# Designing a helical minibinder against a rubrerythrin domain

The target is a rubrerythrin diiron-binding domain-containing protein from Planctomycetota, possibly a single domain of it: MSEVLKDIKSSALQMELDGIKFYNDLAEKTFHPLGKAMFKSFVEDEKLHVKRLKTILDKRTSQTDVNDIINPKERLTTIFQKMGDELKKKVNPSTNDIDAIKLAIEIEENGIKFYEKYAKEAVDAKEKETYRFLAGEEKTHLDILKNALEYIQNTELWEAEKEGRIYEMWINMINKIKDKG

The starting design is a minibinder of 66 residues: SILEEHINAIKSLLKNLDSLSSDEIIEELTKIYSLYKEVMRTGDPVERFLADEKMESFLKKLAKLV

Backbone model:
Amino acid sequence: MSEVLKDIKSSALQMELDGIKFYNDLAEKTFHPLGKAMFKSFVEDEKLHVKRLKTILDKRTSQTDVNDIINPKERLTTIFQKMGDELKKKVNPSTNDIDAIKLAIEIEENGIKFYEKYAKEAVDAKEKETYRFLAGEEKTHLDILKNALEYIQNTELWEAEKEGRIYEMWINMINKIKDKG
Amino acid sequence: SILEEHINAIKSLLKNLDSLSSDEIIEELTKIYSLYKEVMRTGDPVERFLADEKMESFLKKLAKLV
């Protein structure tokens, strides 16, 4: 029992450590500025996941981990805003950029299954909460990746359709709220 | 940045939603949309992508709350 729990925690930690290497490598090889910013942001998210998992393994408090966690979309925004202007100007995808995002999608889908499984199997409430949280983080990464892939493949069409949809959603919301008032 | 202002305005509206009148919510929605349009006018391609994603997610969430 105790060795099985140690094996699960060690496997989760190793998966996050492998993710840091994976996303650093993708960030280095990716030319599209959105892709590069995403992978750099995911590296920072994975580092926080390692810290959180190490706290569980060492039975240290995890309260600082909860307060230090930044929404992945907010982290992506911050990292991109600090990138140099020359990196921001590259808008044409390469085959490598698209393949990197597709590979990352597959990795995140597997990570979700991994953490959902261990959240079900965990007995300790703090471990169960941690694995559920990490599964949620992977789902957010997956959403970001899927939308970025669509955007990169069809940027002009994506922007035109999205802005039109957002306008219609916004005006419909205004009208809905006026009708209630 | 304008993108940060847009995101913060969304967070503030969602946090205070239960305490705001319909007119106050409409005022905040108008401000949020104006900031979004400014990002779309002045932002680089990645800033525009992020604003589109945030705005769509926000409007879907708000629809469930009101």
């Amino acid at each position: 029992m105790s060795e099985v729990l140690k094996d699960i925690k060690s496997s989760a930690l190793q998966m996050e450590l492998d993710g840091i290497k994976f996303y650093n490598d993708l960030a280095e090889k990716t030319f599209h500025p959105l892709g590069k910013a995403m992978f750099k942001s995911f590296v920072e998210d994975e580092k926080l996941h390692v810290k959180r998992l190490k706290t569980i393994l060492d039975k240290r408090t995890s309260q600082t981990d909860v307060n230090d966690i930044i929404n992945p979309k907010e982290r992506l925004t911050t990292i991109f805003q600090k990138m140099g202007d020359e990196l921001k100007k590259k808008v044409n995808p390469s085959t490598n950029d698209i393949d990197a995002i597709k590979l990352a999608i597959e990795i995140e889908e597997n990570g979700i299954k991994f953490y959902e499984k261990y959240a079900k199997e965990a007995v300790d409430a703090k471990e169960k909460e941690t694995y559920r949280f990490l599964a949620g983080e992977e789902k957010t990464h997956l959403d970001i990746l899927k939308n970025a892939l669509e955007y990169i493949q069809n940027t002009e069409l994506w922007e035109a359709e999205k802005e039109g949809r957002i306008y219609e959603m916004w005006i419909n919301m205004i009208n809905k709220i006026k009708d209630k008032g | 940045s304008i993108l940060e202002e847009h995101i913060n305005a969304i967070k503030s509206l969602l946090k205070n939603l239960d305490s705001l009148s319909s007119d106050e919510i409409i005022e905040e929605l108008t401000k949020i949309y104006s900031l979004y349009k400014e990002v779309m006018r002045t932002g680089d391609p990645v800033e525009r992508f992020l604003a589109d994603e945030k705005m769509e997610s926000f409007l879907k969430k708000l629809a469930k709350l009101v």

The binder meets the target mainly through its second and third helices. Both lie against a helical stretch of the target running from W158 to K178, where nonpolar residues such as I166, M169 and W170 sit beside the charged K162, E163 and R165. Helix 3 also reaches the target's L34, F80, N147 and Y151.

Every structure here is computed, and every statement about binding is inferred from those models, with nothing measured. Each design is made from the best design so far and compared with it.

## The central faces of helices 2 and 3

The first design makes the edit Y33I in binder helix 2, where the tyrosine rests against the target's Y167 and W170. Predicted binding is greatly reduced, and the edit is dropped. The model gives no reliable placement for this variant, so its contacts cannot be read. A short, branched isoleucine probably cannot replace the broad ring that meets these aromatic neighbours.

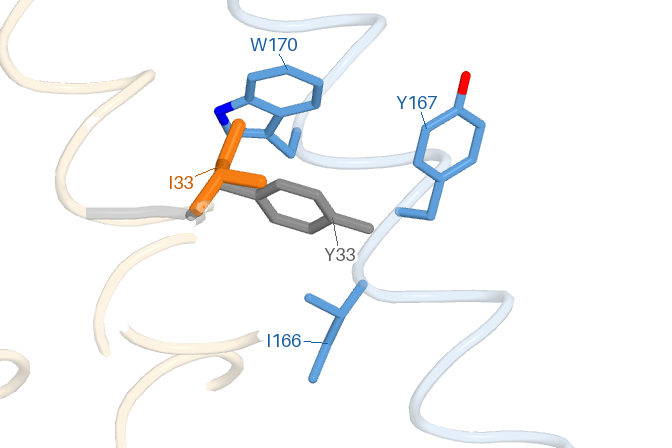
Y33I, laid onto the earlier design's pose, with the old side chain in gray, the new one in orange and the target's I166, Y167 and W170 in blue. In every panel, a dashed line is a polar contact in that particular model; the text counts only contacts that most of the models share.

In binder helix 3, E53M replaces a glutamate that lies against the target's N147, hydrogen-bonds to it and forms a salt bridge with K162. The edit is predicted to strengthen binding, and this becomes the best design so far. M53 gives up the polar bonds but touches the target's K73, I144 and N147. A flexible, nonpolar chain may suit this spot because it covers I144 without the cost of stripping water from a charge. Elsewhere, binder V66 gains contact with the target's M173, and binder D52 now sits near the like-charged target residue E163.

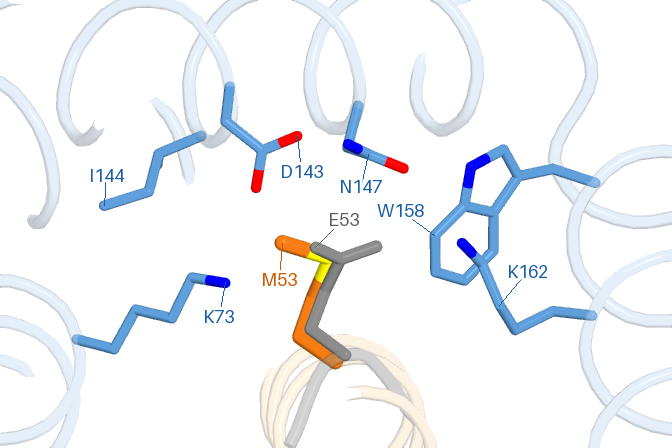
E53M with the target's K73, D143, I144, N147, W158 and K162.

Y36I changes a helix 2 tyrosine that leans on the target's I166. Predicted binding is sharply reduced, so Y36 stays. I36 still touches I166, but binder K37 loses its salt bridge to the target's E163, and binder M40 loses contact with that same residue. Despite some new contacts elsewhere, the smaller side chain seems to let this part of the helix settle differently.

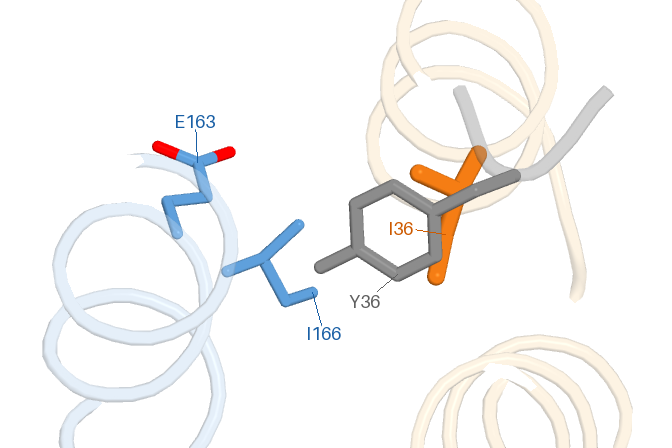
Y36I beside the target's E163 and I166.

Next comes L59F, at a helix 3 leucine nestled against the target's M169 and W170. This is predicted to weaken binding and is set aside. F59 keeps those partners and adds M173, while neighbouring binder K60 loses M169. The rigid ring may crowd a space that leucine already fills, a reminder that extra contacts need not mean a better fit.

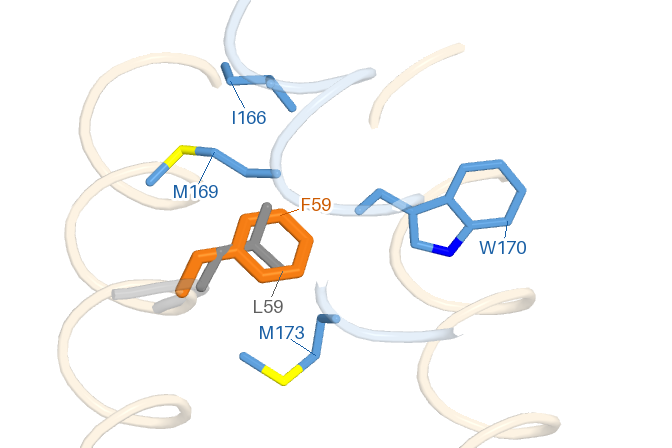
L59F among the target's I166, M169, W170 and M173.

One position along, K60L replaces a lysine that touches the target's M169. Predicted binding is essentially unchanged, and K60 is retained. Leucine makes the same contact, suggesting that the hydrocarbon part of lysine already provides what M169 needs.

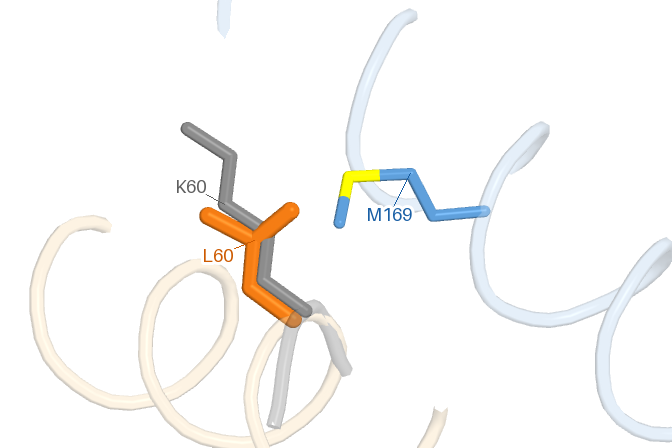
K60L next to the target's M169.

## The edges of the site

The next design combines K11R and V46Y. K11, in binder helix 1, only grazes the target's E74, while V46, near the start of helix 3, sits against L34 and F80. Together the edits reduce predicted binding, and neither is kept. R11 forms a salt bridge with E74, and Y46 touches H32, P33 and L34 but leaves F80. Tyrosine may be too bulky for valine's niche, although this design cannot separate the effects of its edits.

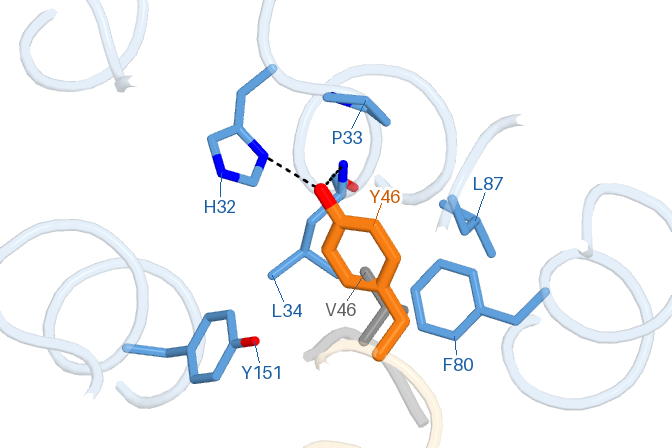
V46Y with the target's H32, P33, L34, F80, L87 and Y151.

S22W and P45D also come as a pair. S22, in helix 2, hardly reaches the target's I177; P45, in helix 3, contacts K90 and makes a backbone hydrogen bond to Y151. Predicted binding stays about level, so both original residues remain. W22 lies against I177 and K180. D45 keeps the backbone bond and gains a salt bridge to K90, but also approaches the negative E159. These gains and costs may cancel, or these peripheral contacts may simply matter little.

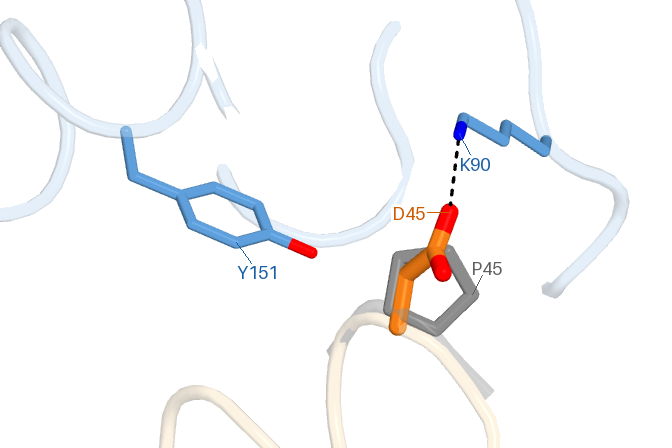
P45D near the target's K90 and Y151.

## The surfaces around target residues I166 and F80

Y36F removes only the hydroxyl from the binder tyrosine that rests on the target's I166. Predicted binding is reduced, and the edit is discarded. F36 still meets I166, but binder D52 loses that contact and binder M53 loses N147. Taken with Y36I, this suggests that touching I166 is not enough. Tyrosine's longer reach or its polar tip may matter, though the contacts do not show which.

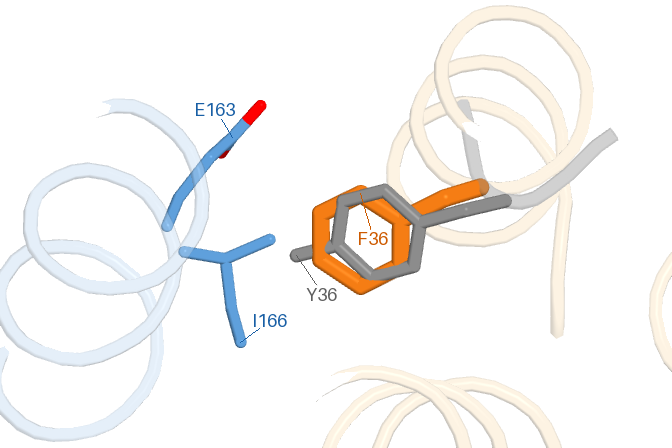
Y36F with the target's E163 and I166.

E56W replaces a helix 3 glutamate that lies against the target's K162 and M169 and forms salt bridges with K162 and R165. The change is predicted to weaken binding, so E56 stays. Tryptophan touches K162, R165 and M169 but cannot pair with the positive charges. The lost salt bridges are the likely cost.

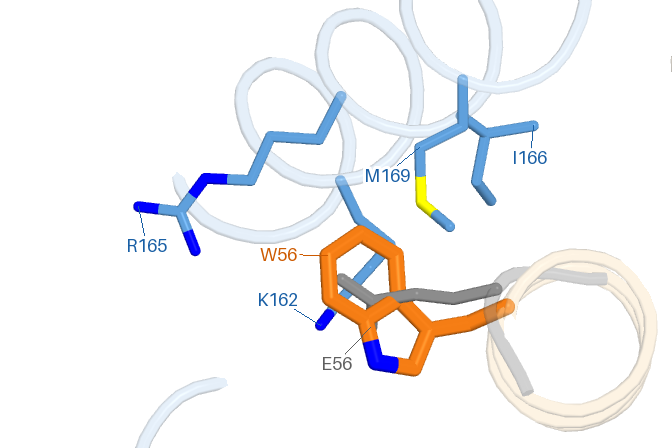
E56W facing the target's K162, R165, I166 and M169.

L50N puts a polar side chain in place of a helix 3 leucine that contacts the target's L76, T77 and F80. There is no appreciable change in predicted binding, and the best design so far keeps L50. N50 has no consistent partner on the target. The leucine's contacts therefore seem to contribute little, however well matched they look.

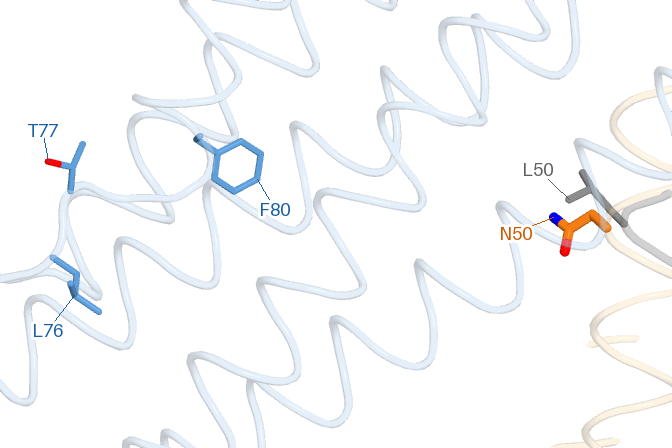
L50N opposite the target's L76, T77 and F80.

V46F, made alone, changes the binder valine that sits against the target's L34 and F80. Predicted binding is reduced, and valine is retained. F46 keeps only L34, while binder P45 loses its backbone hydrogen bond to Y151 and binder L50 loses L76. Both aromatic replacements give up F80, which supports the inference that this niche suits a compact side chain.

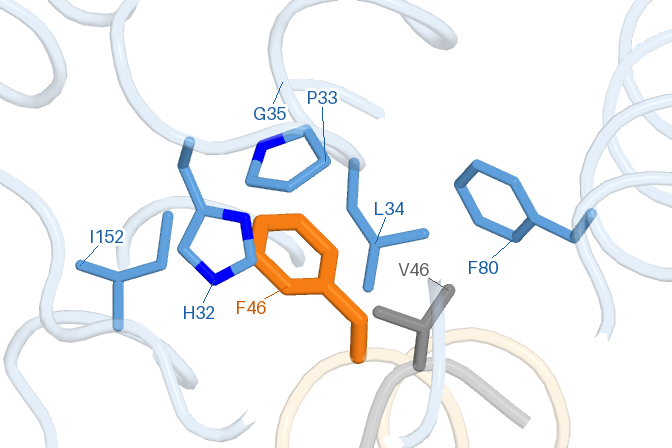
V46F with the target's H32, P33, L34, G35, F80 and I152.

E56Y returns to the binder glutamate that touches the target's M169 and pairs with K162 and R165. This edit is predicted to weaken binding and is not carried forward. Y56 lies against R165 and M169, with no salt bridges and no contact with K162. As with tryptophan, an aromatic surface appears to be a poor exchange for a negative charge here.

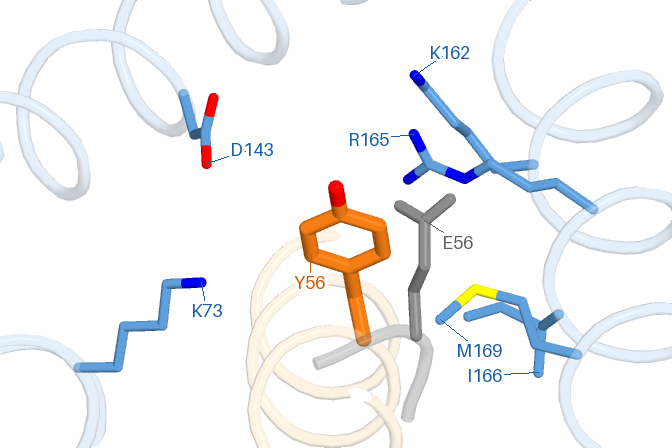
E56Y with the target's K73, D143, K162, R165, I166 and M169.

## Along the target from W158 to I174

Y36W and M40L change residues about a turn apart in binder helix 2. Y36 rests on the target's I166, and M40 on E163. Predicted binding is improved, and both edits enter the best design so far. W36 spans E163 and I166, while L40 keeps the contact with E163. Tryptophan offers a large ring with a polar group, which fits the poorer predictions for isoleucine and phenylalanine at position 36. Neither edit is tested alone, however, so the credit belongs to the pair.

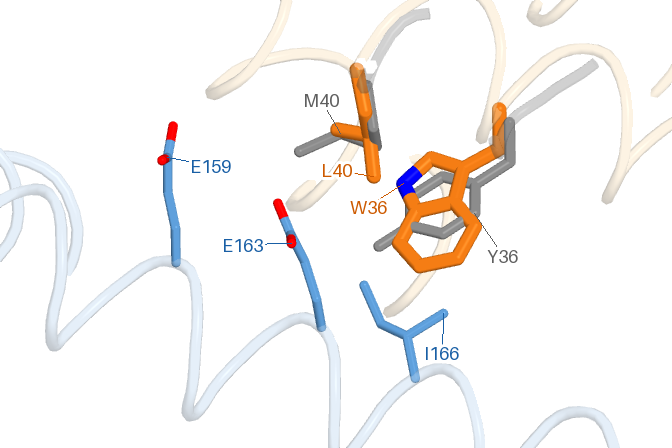
Y36W and M40L with the target's E159, E163 and I166.

L29V shortens a helix 2 leucine that touches the target's I174 and makes a backbone hydrogen bond to W170. Predicted binding is about the same, so L29 remains. Valine still reaches I174, although the hydrogen bond is no longer seen. Either aliphatic side chain seems adequate, and that bond appears dispensable.

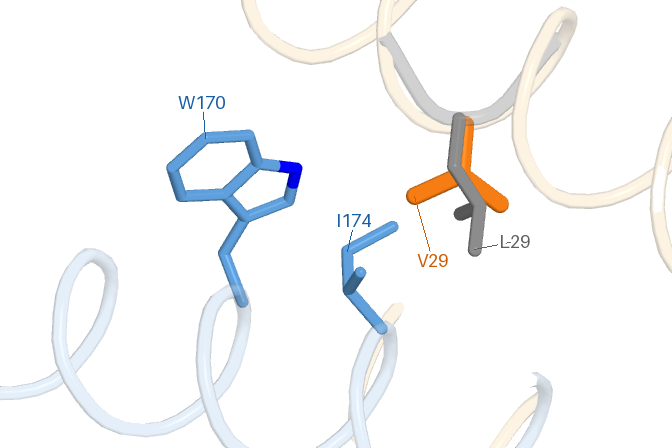
L29V, with the old binder laid onto the new pose, beside the target's W170 and I174.

D52S replaces a helix 3 aspartate that contacts the target's W158, K162, E163 and I166, with its negative charge close to that of E163. The edit is predicted to strengthen binding and is kept. S52 touches only W158. Removing the repulsion probably outweighs the lost contacts, and serine's smaller size may also help.

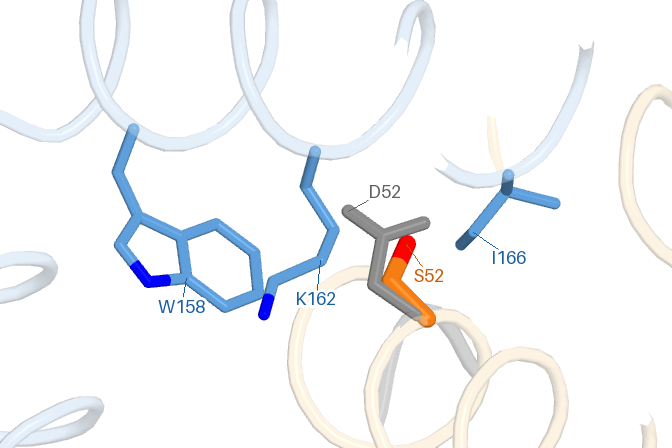
D52S, with the old binder laid onto the new pose, near the target's W158, K162 and I166.

## What this target wants from a binder

The best design overall carries Y36W, M40L, D52S and E53M. Its modelled interface is confident, and predicted binding is greatly improved over the start.

Its sequence is: SILEEHINAIKSLLKNLDSLSSDEIIEELTKIYSLWKEVLRTGDPVERFLASMKMESFLKKLAKLV

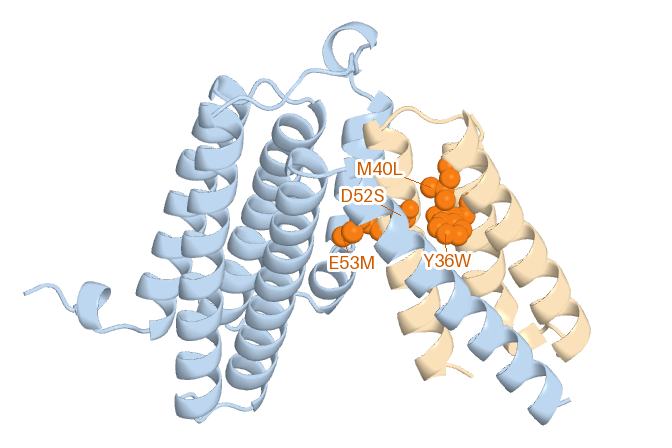
The whole final complex, with the target in pale blue, the binder in pale orange and the side chains that differ from the start as orange spheres.

On binder helix 2, the predictions favor large aromatic side chains: tyrosine at 33 against the target's Y167 and W170, and tryptophan at 36, together with leucine at 40, over E163 and I166. Isoleucine at 33 or 36 is the costliest choice, and phenylalanine at 36 also falls short.

On binder helix 3, they favor a compact valine at 46 against the target's L34 and F80, a small neutral residue at 52, and methionine at 53 over I144 and N147. Glutamate at 56 pairs with K162 and R165, and leucine at 59 fits against M169 and W170. Binder F49 also lies across the target's L34, Y151 and W158, but its importance is untested. Positions 29, 50 and 60 tolerate the replacements tried.

The predictions argue against aromatic rings at binder positions 46, 56 and 59, and against an aspartate at 52, next to the target's E163. Across the site, they favor matching size and charge to each local surface over simply adding contacts.